# Shaping a minibinder against acetylglutamate kinase

The starting design is a 68-residue minibinder that lays two helices against a largely helical face of its target, acetylglutamate kinase.

Target sequence: MRIDTVNVLLEALPYIKEFYGKTFVIKFGGSAMKQENAKKAFIQDIILLKYTGIKPIIVHGGGPAISQMMKDLGIEPVFKNGHRVTDEKTMEIVEMVLVGKINKEIVMNLNLHGGRAVGICGKDSKLIVAEKETKHGDIGYVGKVKKVNPEILHALIENDYIPVIAPVGIGEDGHSYNINADTAAAEIAKSLMAEKLILLTDVDGVLKDGKLISTLTPDEAEELIRDGTVTGGMIPKVECAVSAVRGGVGAVHIINGGLEHAILLEIFSRKGIGTMIKELEG

Starting binder: MTPAERYAKGVGALYRAGEISDYEAAEYLAELIALLFDDGISEEEFEAFVEDFRASAREKYPDNPEFR

Its first helix lies near the target's K17, Y20 and Y51, while its second covers a hydrophobic stretch including V6, L9, L10 and L48. Below, residues written this way belong to the target unless called the binder's.

All structures, and all judgments of whether binding rises, falls or holds, are computed rather than measured. Each round alters the baseline, the best design so far.

## Across both helices

Glycine 12 of the binder has no steady contact, tyrosine 15 touches L13 and K17, and phenylalanine 37 meets Q44, I47 and H113. Does changing G to V at position 12, Y to A at 15 and F to Y at 37 sacrifice binding strength?

No, predicted strength improves, and this becomes the baseline. The valine nestles against I16, Y20 and T52, the alanine keeps K17, and the tyrosine only grazes Q44. The valine plausibly fills a vacant hydrophobic spot, but this round cannot apportion the credit.

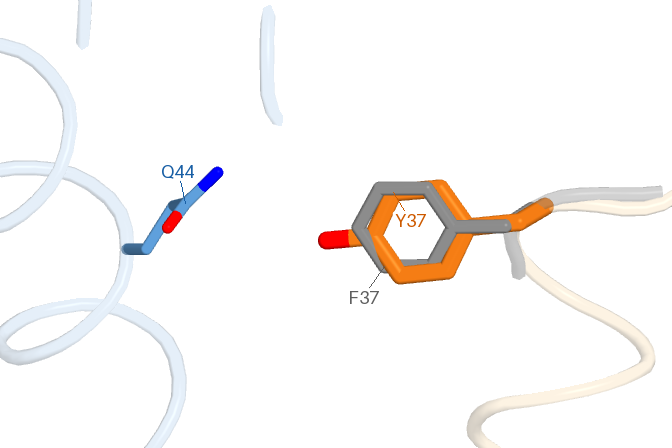
F to Y at position 37 beside the target's Q44, with the old binder laid onto the new pose, the old side chain gray, the new one orange and target residues blue. Dashes in these pictures mark polar contacts in a single prediction; some don't hold up in repeat predictions, and the text doesn't count them.

The glutamate at position 5, in the first helix, forms a salt bridge with K50, touches Y51 and sits near the like-charged D160. Is E to W here likely to hurt the interaction?

Yes, the prediction is far worse, with no reliable placement of the binder, so the baseline stays. Tryptophan cannot pair with lysine's charge, and its bulk may add to the trouble.

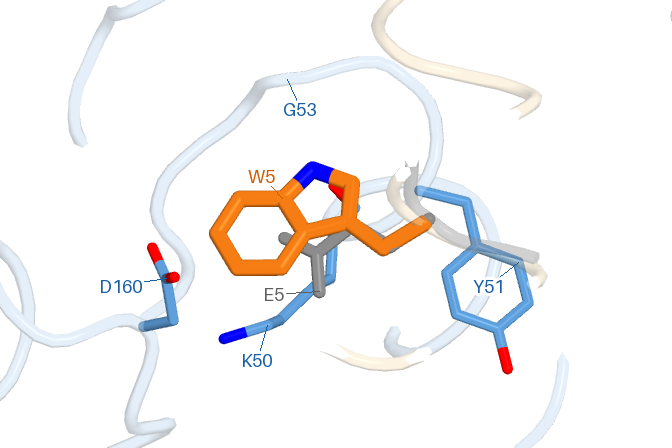
E to W at position 5, with the target's K50, Y51, G53 and D160.

The binder's valine 12 rests against I16, Y20 and T52. Which direction does binding move with V to A at position 12?

Sharply downward in the prediction, and no dependable pose emerges. Alanine is probably too short to fill this hydrophobic spot, so valine remains.

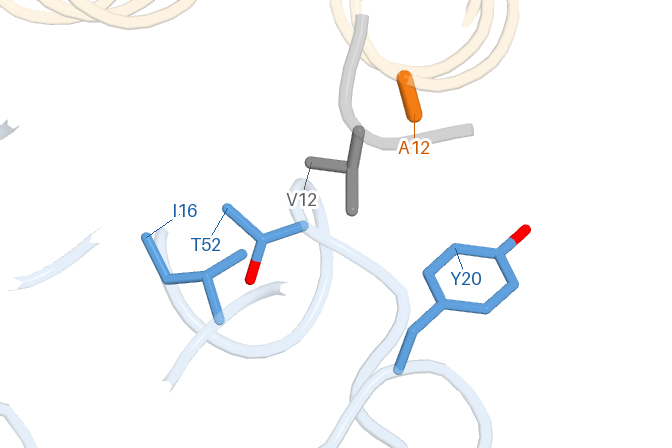
V to A at position 12, with the target's I16, Y20 and T52.

## The ends of the second helix

The aspartate at position 22 touches L13 and forms a salt bridge with K17. Is the D to Q variant worse at binding than the baseline?

Yes, it is predicted to be much worse, and it is dropped. Its pose is too uncertain to read, but the longer, neutral glutamine presumably misses the attraction to K17.

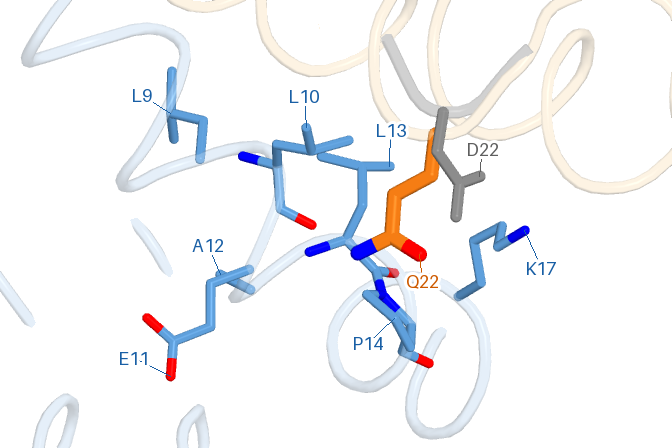
D to Q at position 22, with the variant laid onto the earlier design's pose and the target's L9 through P14 and K17 drawn.

At the helix's other end, the binder's leucine 36 leans on Y51. Weaker or stronger: the binder with L to R at position 36?

Stronger, as modelled, making this the new baseline. Arginine keeps Y51 and reaches I47, H113 and G114, while the binder's Y37 gains a hydrogen bond to the backbone of Q44. The long side chain probably covers more surface while leaving its charged tip near water.

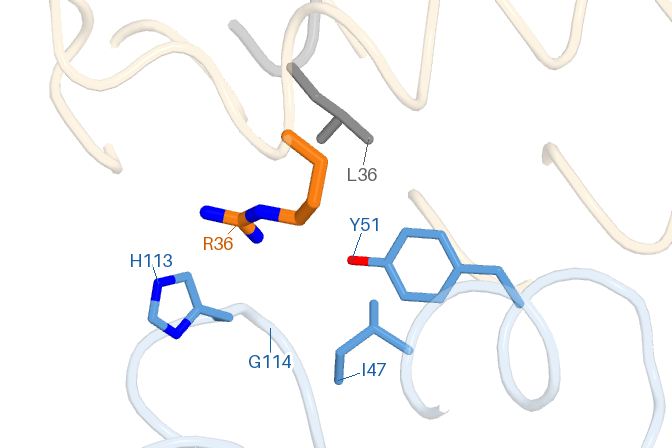
L to R at position 36, with the target's I47, Y51, H113 and G114.

## The first helix beside Y51

The binder's glutamate 5 still pairs with K50 and touches Y51. What happens to binding with E to H at position 5?

Binding is predicted to deteriorate, so glutamate stays. Histidine touches both residues but forms no salt bridge, and the binder's K9 loses its own with D160. Together with the tryptophan result, this suggests that negative charge matters here.

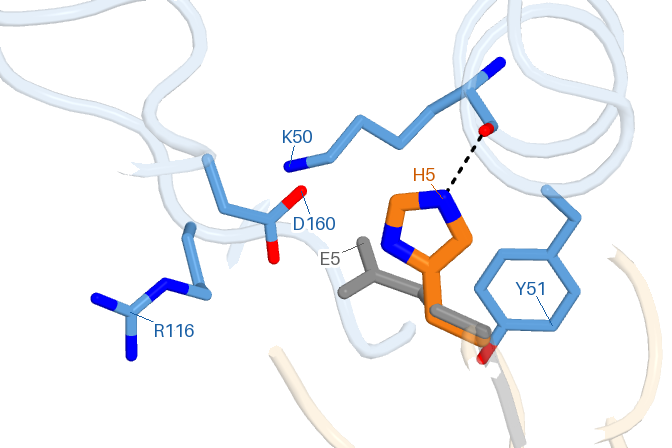
E to H at position 5, with the target's K50, Y51, R116 and D160.

The binder's alanine 8 also sits against Y51. Does A to G at position 8 cost binding strength?

No, computed strength improves, and glycine joins the baseline. It only brushes Y51, but the binder's K9 gains a backbone-to-backbone hydrogen bond with that residue, while giving up its salt bridge to D160. The binder's V12 also reaches K17, and its L29 reaches T52. Glycine usually destabilizes helices, yet removing the methyl group may let this one settle closer.

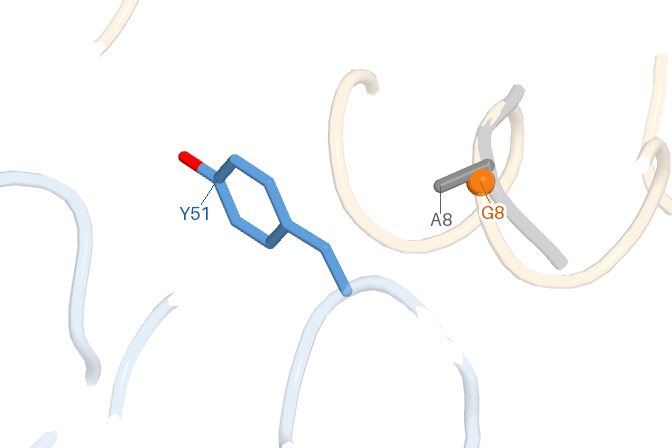
A to G at position 8, beside the target's Y51.

## The hydrophobic contacts

In the second helix, tyrosine 23 lies over V6 and L10. Is Y to Q at position 23 likely to harm the interaction?

No, the predicted interaction stays about the same, as does the baseline. Glutamine merely skims both residues, suggesting that the ring contributes little.

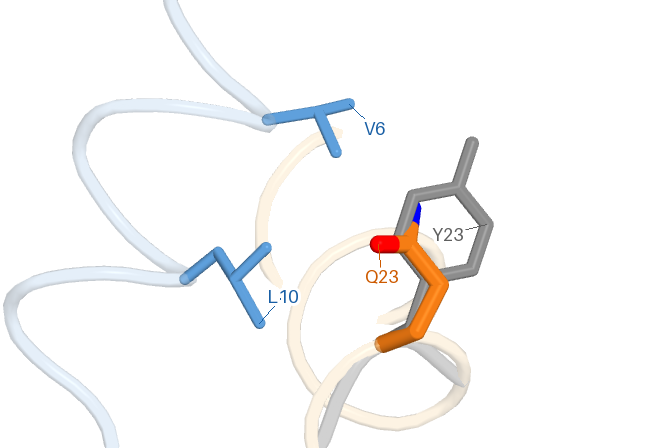
Y to Q at position 23, with the target's V6 and L10.

The binder's valine 12 now touches I16, K17, Y20 and T52. Which way does binding go with V to L at position 12?

Steeply downward by prediction, so valine is kept. Leucine holds these contacts except K17, but the binder's K9 and R16 lose their hydrogen bonds to the target's backbone. The site seems closely sized, with alanine underfilling it and leucine nudging the helix away.

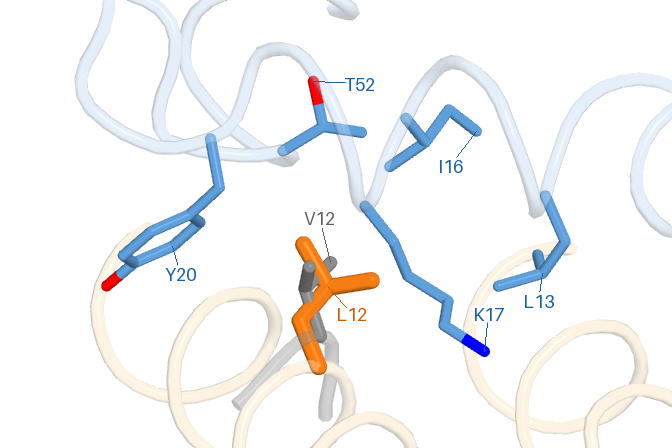
V to L at position 12, with the target's L13, I16, K17, Y20 and T52.

The binder's isoleucine 33 touches L48, while its loop residues glutamate 19 and isoleucine 41 have no steady contacts. Is a variant with E to L at position 19, I to L at 33 and I to V at 41 worse than the baseline?

No, the predictions are comparable, and the changes are not adopted. Leucine 33 adds L9 to L48 without evident net benefit, and the loop positions still have no steady partner.

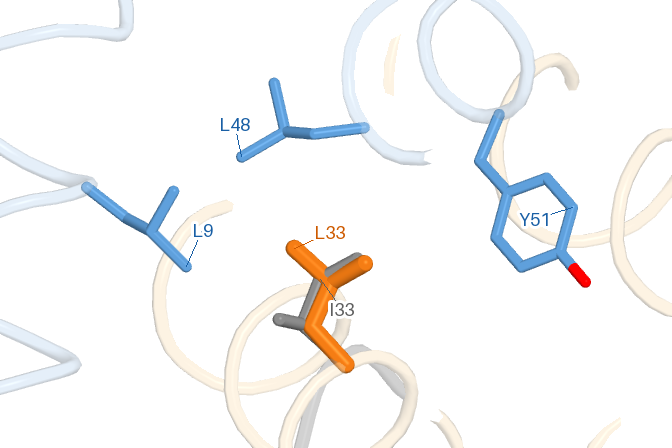
I to L at position 33, with the target's L9, L48 and Y51.

## The N-terminal end and the second helix

Early in the first helix, alanine 4 touches Y51. Weaker or stronger: the binder with A to F at position 4?

Weaker in the prediction, so alanine stays. Phenylalanine also meets Y51, but the binder's R36 loses Y51 and G114, and its I33 loses L48. The ring may crowd the second helix out of place.

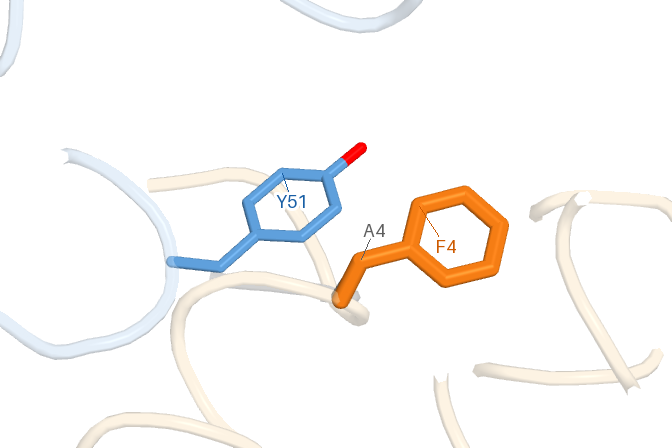
A to F at position 4, beside the target's Y51.

In the opening loop, the binder's threonine 2 rests on R116. What happens to binding with T to D at position 2?

Predicted binding stays roughly level, and threonine is retained. Aspartate makes only glancing contact with Y51, G114 and R116. No salt bridge appears, perhaps because the loop is mobile.

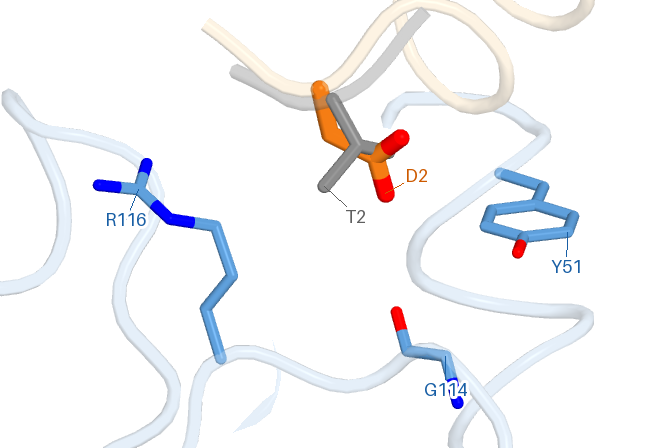
T to D at position 2, with the target's Y51, G114 and R116.

The binder's methionine 1 touches D160, its arginine 36 spans I47, Y51, H113 and G114, and its tyrosine 37 hydrogen-bonds to Q44. Do M to N at position 1, R to M at 36 and Y to F at 37 sacrifice strength?

Yes, predicted strength falls greatly, and the baseline stands. Asparagine gains a hydrogen bond to D160, but methionine 36 trades H113 and G114 for L48, and phenylalanine lacks the hydroxyl and loses the bond to Q44. Either loss could matter, though no single change can be blamed.

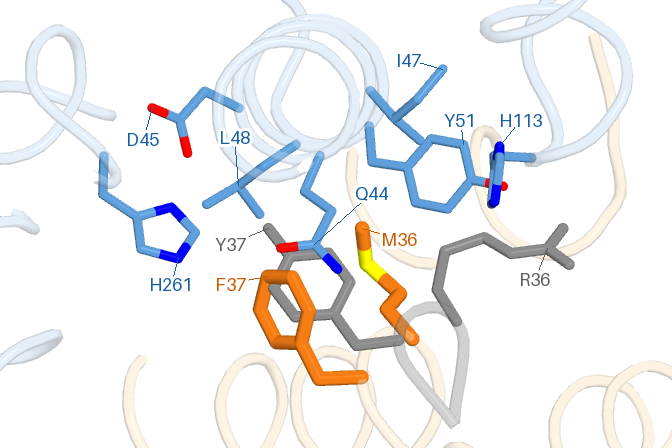
R to M at position 36 and Y to F at 37, with the target's Q44, D45, I47, L48, Y51, H113 and H261.

The binder's methionine 1 meets D160, its alanine 26 sits against L9 and L10, and its glutamate 31 grazes R2. Are M to S at position 1, A to V at 26 and E to M at 31 likely to hurt?

Yes, the computed interaction is far poorer, and none is kept. Serine stays by D160, and methionine 31 brushes the target's M1. Valine adds V6 and L13, but the binder's Y23 and E27 lose V6. It may prop the helix up, although its effect is not isolated.

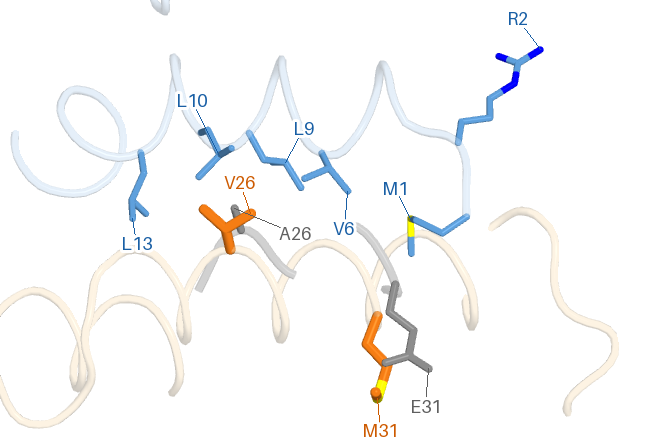
A to V at position 26 and E to M at 31, with the target's M1, R2, V6, L9, L10 and L13.

## What the target wants

The best design carries G to V at position 12, Y to A at 15, F to Y at 37, L to R at 36 and G in place of A at 8. It has a confidently modelled interface and is predicted to bind far better than the start.

Final binder: MTPAERYGKGVVALARAGEISDYEAAEYLAELIALRYDDGISEEEFEAFVEDFRASAREKYPDNPEFR

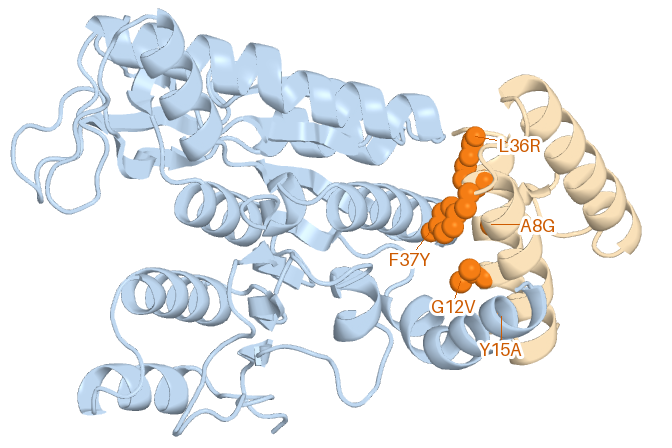
The whole final complex, with the target pale blue, the binder pale orange and side chains that differ from the start as orange spheres.

The predictions favor valine at binder position 12 against I16, Y20 and T52, acidic residues at 5 and 22 facing K50 and K17, and a long arginine at 36 reaching toward H113. Beside Y51 they favor little bulk, with alanine at 4 and glycine at 8. Tyrosine at 37 and alanine at 26 look worth keeping, though both were tested only alongside other changes. Positions 2 and 23 appear tolerant.

They argue against removing those acidic charges, resizing position 12, or adding bulk where the helices sit close. An extra contact seems worth little if it displaces its neighbors.